The nanobody in this run covered a mixed surface of helix, strand and loop on a bacterial JAB1/MPN/MOV34 metalloenzyme domain-containing protein, where aromatic side chains lay among charged ones. All structures were computed, and every statement about binding rests on a prediction for the interface, not on a measurement.

Target sequence: MIRLTTETERLIRTEGEKTYPNECCGALLGNFDKNGDAQVAALLPIVNAREAQEQYHRFVITADDYLLAERTARAQGVDVVGFYHSHPDHPAIPSDYDREHALPFYAYIIVAVAQGQSGDLTSWRLAQDRQRFDQETVSVAQ

Starting nanobody: QVQLQESGGGLVQAGGSLRLSCAASGNTFGLSAAGWYRQAPGKEREFVAAILRSGSTRYADSVKGRFTISRDNAKNTVYLQMNSLKPEDTAVYYCASGPEGYWGQGTQVTVSS

Backbone model:
């Protein structure tokens, strides 16, 4: 399971809509509990990689972006627990590219943005074999 | 750039143990999550274990209770302690770091019956 606040859910949706028809992406900052469930406390939007990788900026996080996310999380006393990105005009389902670049420990949020309006928001964990994603429950609370 | 070098592989009898090491250079390895993957002949690369910057860990079900991942941030090194090895653990083991999937060249582990 992944737990969002109302504010973090709103921010993911808003960023996806603002970047439409391009993908947004960023880091999820928070903690894992003993069951491996993620509690998201903050977001770190990632924008620099998009200009370098145009139509394939989804899920591609540079080494520098990743290191910045880890430093930011440490400064806030939390961890990087995952990443988010939007799918403009596509379902909130992981692509083969997303799977190939995922680490199994992280949660991966996808928000569908159809014609500039956010829709389904899903979360996924990479399975241990075959590198498929397994969907997990998204819980939103104050 | 991050450069990853695995070591510690070899031939071992079933029930034996090996300890793999992954040393990083370039970017600070200890500021990122890292993991181990393996690839047996004719199979796709599969997840084995991961460790976050904070020390939080996750394991594939097939290795839980037998393998332990750890890190030494001062040495910029990640370890995989493999106990109770089985022939099905035979594979090339790869260290990986970062979202782009930086990979080492791999180290062969062969478990004989």
């Amino acid at each position: 399971m992944i737990r969002l606040t109302t504010e973090t859910e709103r921010l993911i949706r808003t960023e996806g809509e603002k970047t439409y028809p391009n993908e947004c992406c960023g880091a999820l900052l928070g903690n894992f509990d003993k069951n491996g469930d993620a509690q998201v406390a903050a977001l770190l939007p990632i924008v620099n990689a998009r200009e370098a990788q145009e139509q394939y900026h989804r899920f591609v996080i540079t080494a520098d972006d990743y290191l910045l996310a880890e430093r930011t999380a440490r400064a806030q006393g939390v961890d990087v627990v995952g990443f988010y990105h939007s799918h403009p005009d596509h379902p909130a389902i992981p692509s083969d590219y997303d799977r190939e670049h995922a680490l199994p420990f992280y949660a991966y949020i996808i928000v569908a943005v159809a014609q500039g309006q956010s829709g389904d928001l899903t979360s996924w964990r990479l399975a241990q074999d075959r590198q498929r994603f397994d969907q997990e429950t998204v819980s939103v609370a104050q | 750039q991050v450069q990853l070098q695995e070591s510690g592989g070899g031939l071992v009898q079933a029930g034996g143990s090996l300890r793999l090491s992954c040393a990083a250079s370039g970017n600070t390895f200890g500021l990122s999550a890292a993991g181990w993957y393996r690839q047996a002949p004719g199979k796709e690369r599969e997840f084995v274990a991961a460790i976050l910057r904070s020390g939080s860990t996750r394991y594939a079900d097939s290795v839980k209770g037998r393998f332990t991942i750890s890190r030494d941030n001062a040495k910029n090194t990640v370890y995989l302690q493999m106990n109770s090895l089985k022939p099905e653990d035979t594979a090339v083991y790869y260290c990986a770091s970062g979202p782009e999937g930086y990979w080492g060249q791999g180290t062969q582990v062969t478990v004989s019956s």

Residues are numbered sequentially along each chain, without an antibody numbering scheme. At the start, the binder's CDR1 and CDR3 met target Tyr66, CDR2 lay against target Phe32, Asp79 and Phe105, and the framework reached target Pro104 and Gln128. Each variant was built on the current lead, initially the starting design, and compared with it.

N27L changed a CDR1 asparagine that had no steady contact with the target. The mutation was predicted to be tolerated. The variant could not be placed on the target with confidence, so there was no evidence that leucine had found a hydrophobic partner, and it was not kept.

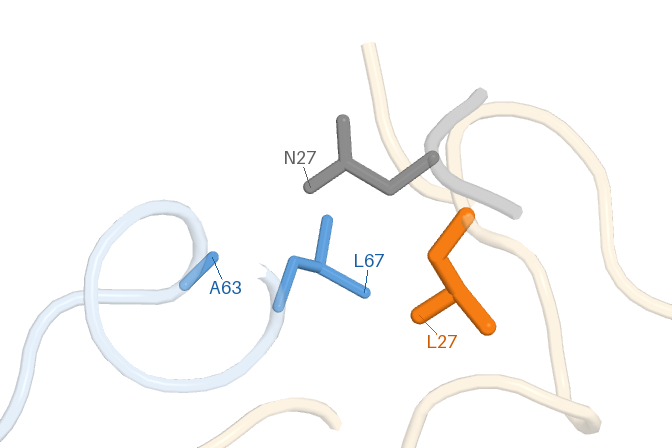
N27L laid onto the earlier design's pose near target Ala63 and Leu67, with the old side chain gray, the new one orange and the target's residues blue. These views use one predicted model apiece and draw its polar contacts as dashes; the text follows the consensus of the predictions, so the two can differ.

In CDR3, G98D replaced a glycine that only grazed target Tyr66 and Leu103. The prediction was that this would be damaging. No reliable pose emerged, but a charged side chain may have been hard to accommodate beside these largely nonpolar residues, where glycine needed almost no room.

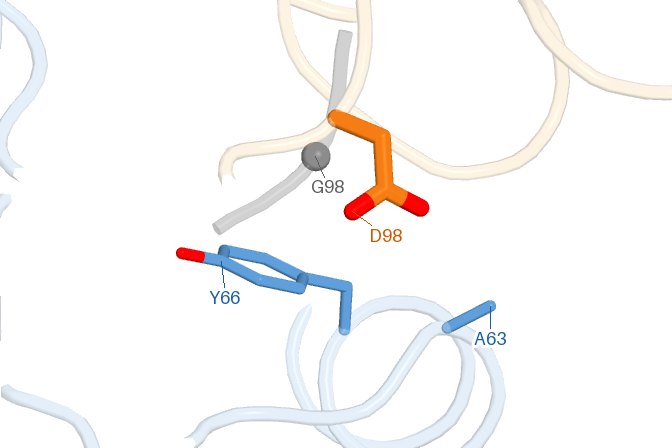
G98D with target Ala63 and Tyr66.

S54G removed the CDR2 hydroxyl that hydrogen-bonded to target Asp79. This was predicted to be tolerated, and the lead stayed as it was. Gly54 bonded to Asp79 through its backbone, and the pose shifted: binder Tyr37 and Trp103 gained target Phe105 and Arg130, while binder Phe47 and Arg58 lost target Pro104 and Phe105. The hydroxyl appeared dispensable.

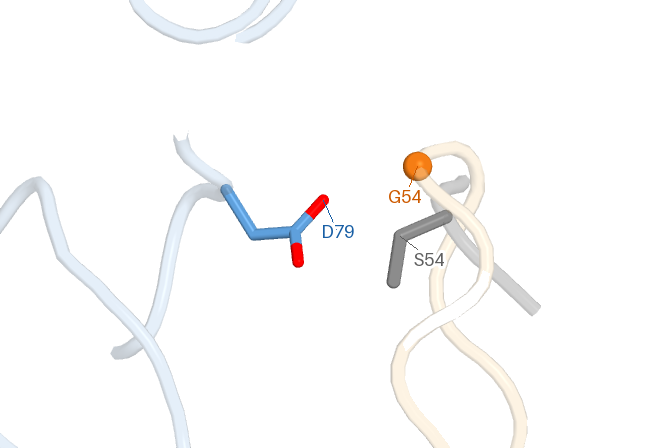
S54G beside target Asp79.

S54R exchanged the same serine, with its bond to target Asp79, for a long, positively charged residue. Arginine too was predicted to be tolerated, and it was not adopted. It lay along target Gly77, Val78 and Asp79, bonding to the backbone of Gly77 and, through its own backbone, to Asp79. It formed no salt bridge, and its extra contacts may only have offset the cost of ordering a flexible side chain.

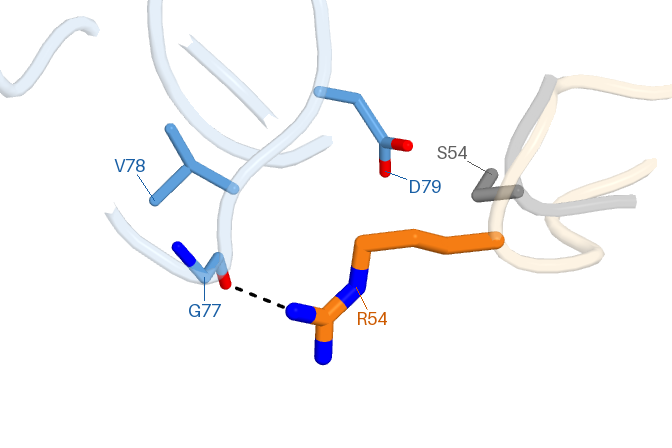
S54R with target Gly77, Val78 and Asp79.

Further along CDR2, S56P put proline in place of a serine that only brushed target Asp79. Predicted binding was about unchanged, making this a tolerated mutation that was left behind. The variant's pose was uncertain, although a residue so marginal to the interface probably had little to lose.

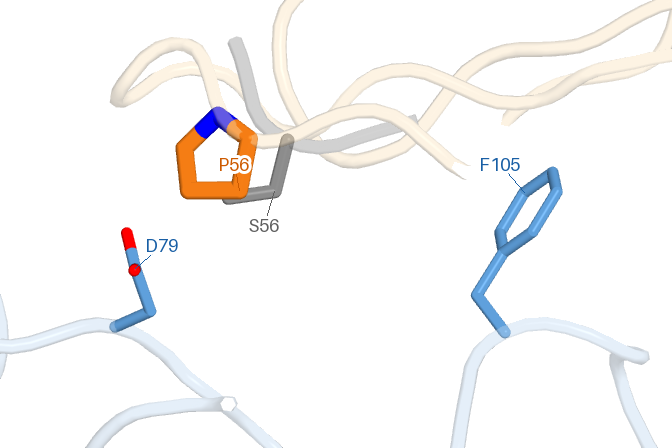
S56P near target Asp79 and Phe105.

L52F and P99Y were introduced together. Leu52 in CDR2 had packed against target Phe32 and Asp79, and Pro99 in CDR3 against target Tyr66. The pair was predicted to be advantageous and became the current lead. Phe52 now touched both target Phe32 and Phe105, while Tyr99 stayed on Tyr66. Binder Tyr37 gained contact with Phe105 as binder Arg58 lost it. Aromatic rings plausibly fitted these aromatic patches better, though neither mutation could be credited alone.

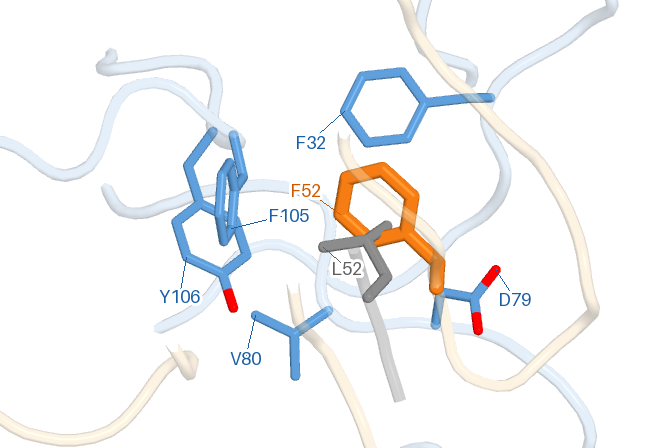
L52F among target Phe32, Asp79, Val80, Phe105 and Tyr106.

R53W replaced a CDR2 arginine that rested against target Arg74, bringing two positive charges close together. Tryptophan was predicted to be advantageous and was carried forward. It still lay against Arg74, which also gained packing from binder Phe29 and a hydrogen bond from binder Ser32. The likely explanation was that repulsion had given way to a broad ring, a good partner for the flat, cationic end of an arginine.

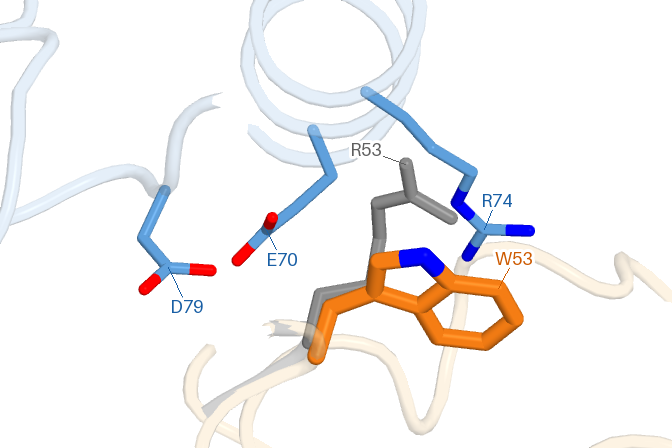
R53W with target Glu70, Arg74 and Asp79.

The next variant combined F29Y and G30A in CDR1. Phe29 had rested on target Glu70, Arg71 and Arg74, and Gly30 had made only glancing contact with target Leu67. Together they were predicted to be advantageous, and both entered the lead. The new residues had the same partners as the old, so contacts did not explain the gain. Tyrosine's hydroxyl might have suited the charged helix face, or alanine might have steadied the loop.

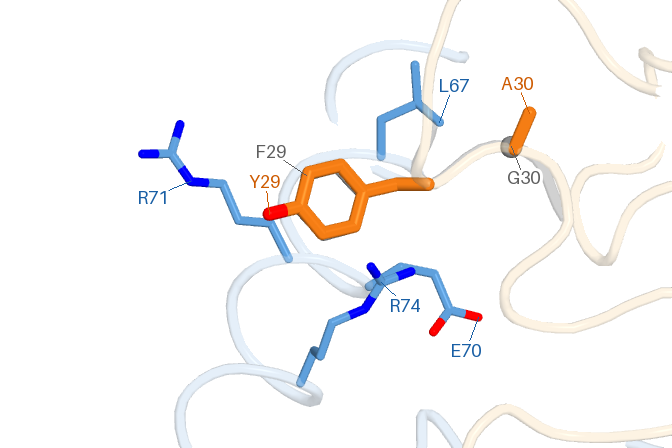
F29Y and G30A with target Leu67, Glu70, Arg71 and Arg74.

F52N was paired with G98A. In the current lead, Phe52 touched target Phe32, Asp79, Phe105 and Tyr106, and the backbone of Gly98 hydrogen-bonded to target Tyr106. The combination was predicted to be severely damaging. The model gave no trustworthy pose. Asparagine probably could not fill the space between the target's rings, and even a methyl group at 98 may have been crowded, but the two effects could not be separated.

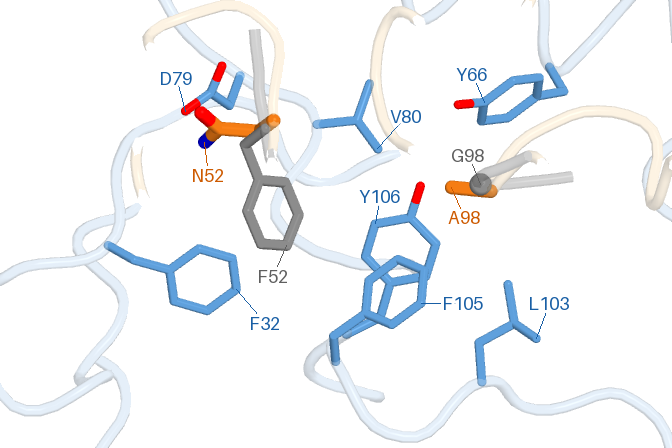
F52N and G98A laid onto the earlier design's pose, with target residues including Phe32, Tyr66, Phe105 and Tyr106.

T28P altered a CDR1 threonine that had only faint contact with target Arg74. It was predicted to be damaging. Proline touched Arg74 just as lightly, but other contacts moved: binder Tyr29 took over target Leu67 from Asn27, Gly98 lost its bond to target Tyr106, and Tyr99 left target Thr62. Proline's constrained backbone may have reshaped CDR1 and disturbed CDR3 in turn.

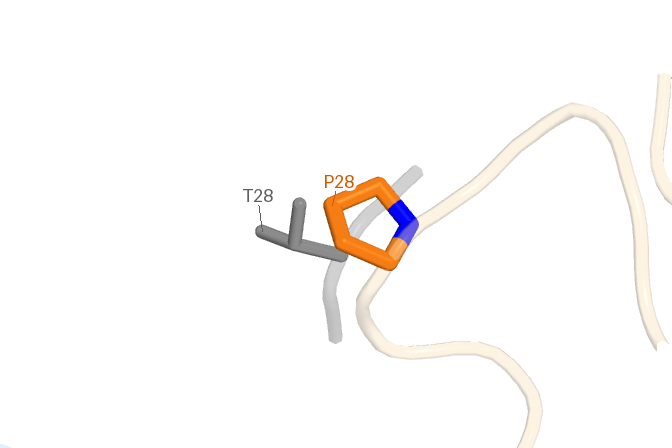
T28P, with no target residue close enough to be drawn.

A50F and W53D both changed CDR2. Ala50 had sat against target Phe105, while Trp53 covered target Arg74 and made a backbone hydrogen bond to target Asp79. A strongly damaging effect was predicted. With no dependable pose, the cause remained open: phenylalanine may have been too large for alanine's space, and aspartate removed the ring from Arg74.

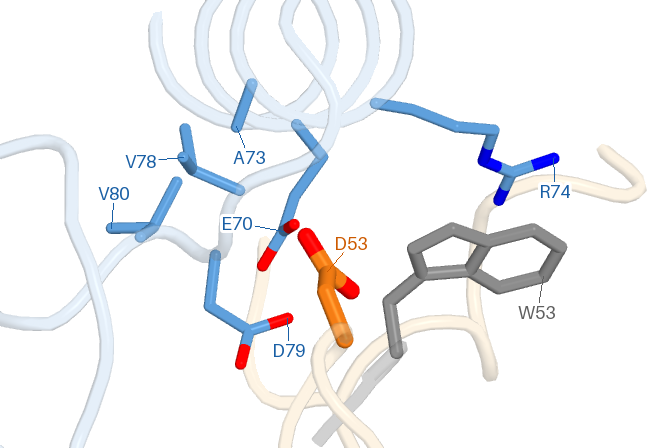
W53D laid onto the earlier design's pose, with target residues including Glu70, Arg74 and Asp79.

S54A changed a serine that, in the current lead, bonded to target Asp79 through both its side chain and its backbone. Alanine was predicted to be advantageous and joined the lead. Only the backbone bond remained, as with glycine and arginine on the starting design, again suggesting that the hydroxyl was unnecessary. The contacts did not show why alanine helped, although a methyl group is cheaper to shield from water than a hydroxyl.

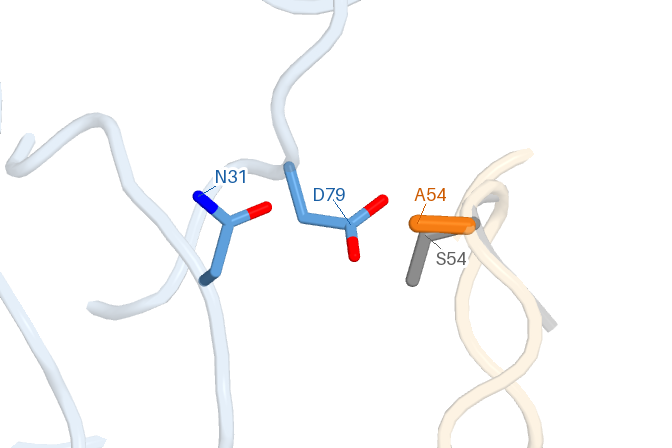
S54A with target Asn31 and Asp79.

G98Y placed a large aromatic residue at the CDR3 glycine whose backbone bonded to target Tyr106. The mutation was predicted to be highly damaging, and no convincing pose was found. Every variant with a side chain here had now fared worse, which suggested that the position lacked room or needed a backbone shape that glycine adopts most easily.

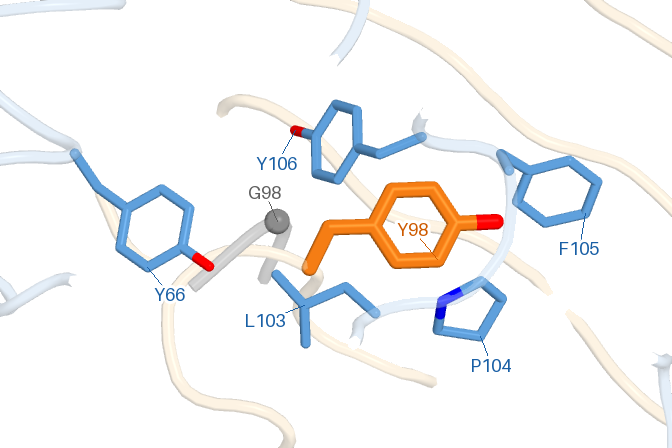
G98Y with target Tyr66, Leu103, Pro104, Phe105 and Tyr106.

W53D was then made alone, replacing the tryptophan that lay on target Arg74 and bonded through its backbone to target Asp79. It was predicted to be severely damaging, again without a reliable pose. This mutation could therefore have accounted for the earlier double variant's result, leaving A50F unjudged. A charge opposite to Arg74 apparently could not substitute for the ring, perhaps partly because the acidic target residues Glu70 and Asp79 were also nearby.

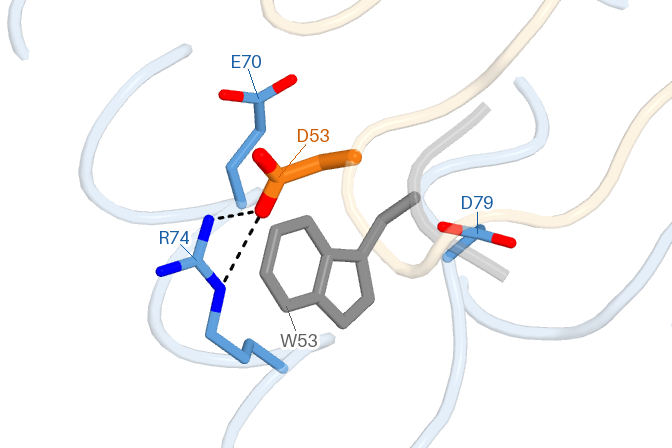
W53D with target Glu70, Arg74 and Asp79.

At the end of CDR3, Y102N replaced a tyrosine that packed against target Ala63. The smaller amide was predicted to be damaging. It made no steady target contact, and the neighbouring binder residues loosened: Gly98 lost its bond to target Tyr106, Tyr99 its bond to the Ala63 backbone, and Glu100 its contact with target His101. Binder Ala33 gained contact with Tyr106, but the loop seemed to have depended on tyrosine for support.

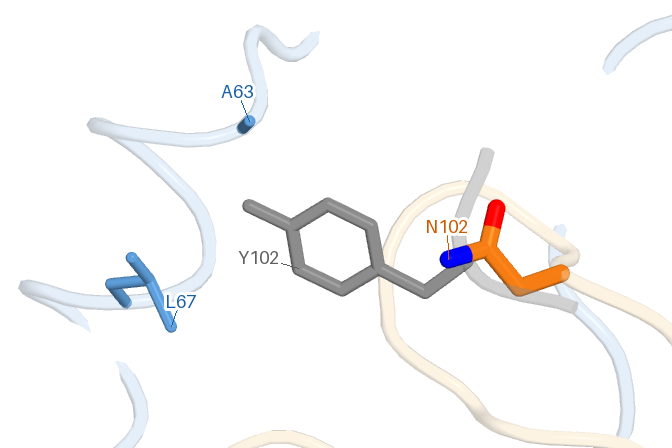
Y102N near target Ala63 and Leu67.

Y102H offered a smaller, more polar ring in place of the same tyrosine on target Ala63. For histidine, the predicted effect was strongly damaging. It also failed to hold the target, while binder Gly98 lost its bond to target Tyr106 and binder Tyr37 left target Phe105. Both replacements suggested a need for tyrosine's reach and nonpolar surface, though the contacts did not clearly explain why histidine fared worse.

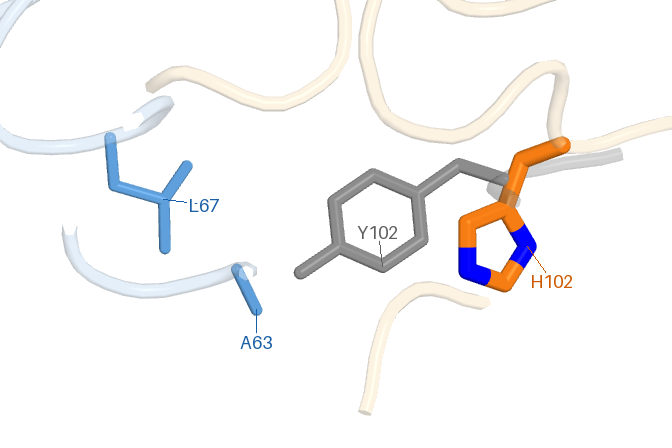
Y102H near target Ala63 and Leu67.

W53K put a flexible, positive side chain where tryptophan had covered target Arg74 and made its backbone bond to target Asp79. Lysine was predicted to be very damaging. The backbone bond survived, but the packing on Arg74 did not. The pose shifted, and binder Tyr29 moved from target Glu70 and Arg71 to Leu67. Since arginine, aspartate and lysine all compared poorly with tryptophan, the site appeared to prefer a large neutral ring to either charge.

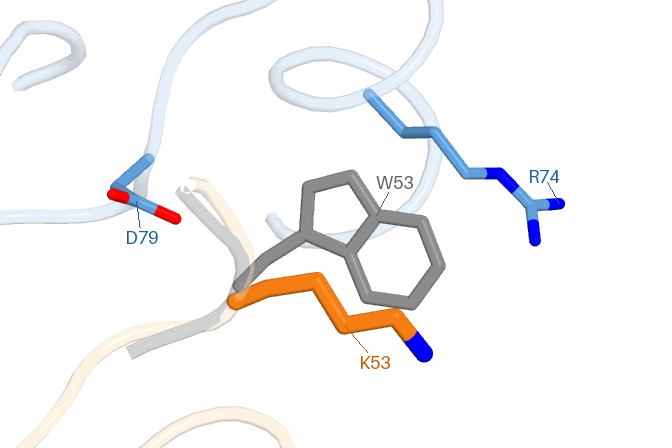
W53K with target Arg74 and Asp79.

E100G removed the CDR3 side chain that lay against target His101. This was predicted to be damaging. Glycine only skimmed target Tyr66, binder Gly98 lost its bond to target Tyr106, and binder Tyr99 lost target Thr62 while gaining Leu67. Losing the contact and adding flexibility probably let CDR3 slip from its position.

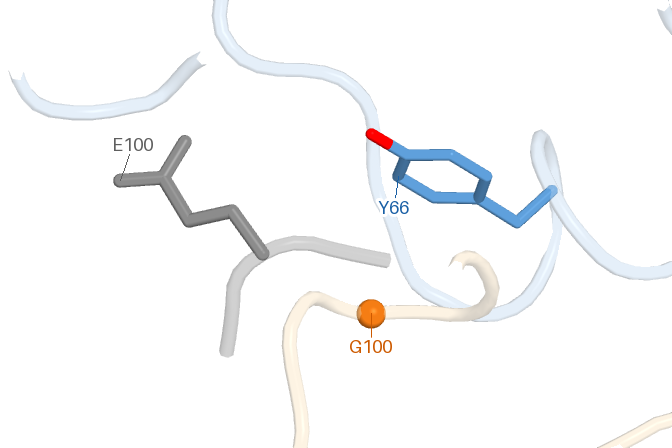
E100G near target Tyr66, with the old binder laid onto the new pose.

The best design overall was the S54A variant, which carried F29Y, G30A, L52F, R53W, S54A and P99Y. It was predicted to bind far better than the starting nanobody, and its interface was modelled with confidence.

Final nanobody: QVQLQESGGGLVQAGGSLRLSCAASGNTYALSAAGWYRQAPGKEREFVAAIFWAGSTRYADSVKGRFTISRDNAKNTVYLQMNSLKPEDTAVYYCASGYEGYWGQGTQVTVSS

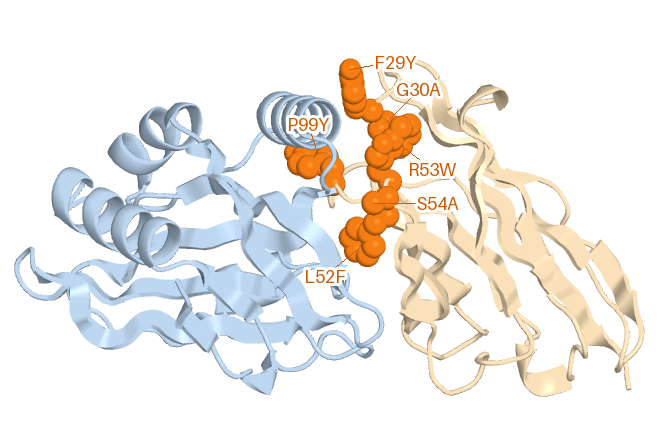
The whole final complex, with the target pale blue, the binder pale orange and the side chains that differ from the start as orange spheres.

For this target, the predictions favored aromatic side chains across the interface. The clearest cases were binder Trp53 on target Arg74 and binder Tyr102 on target Ala63. Phe52 among target Phe32, Phe105 and Tyr106, Tyr99 on target Thr62, Ala63 and Tyr66, and Tyr29 on target Glu70, Arg71 and Arg74 fitted the pattern, although each arrived with a second mutation. Framework Tyr37 and Phe47 covered target Pro104 and Phe105 and were never varied.

Elsewhere on the binder, the predictions favored alanine at 54, where a backbone bond to target Asp79 sufficed, glutamate over glycine at 100, and glycine at 98, whose bond to target Tyr106 disappeared in several damaging variants. They argued against a charge of either sign at 53, a smaller polar residue at 102, proline at 28 and added bulk at 98.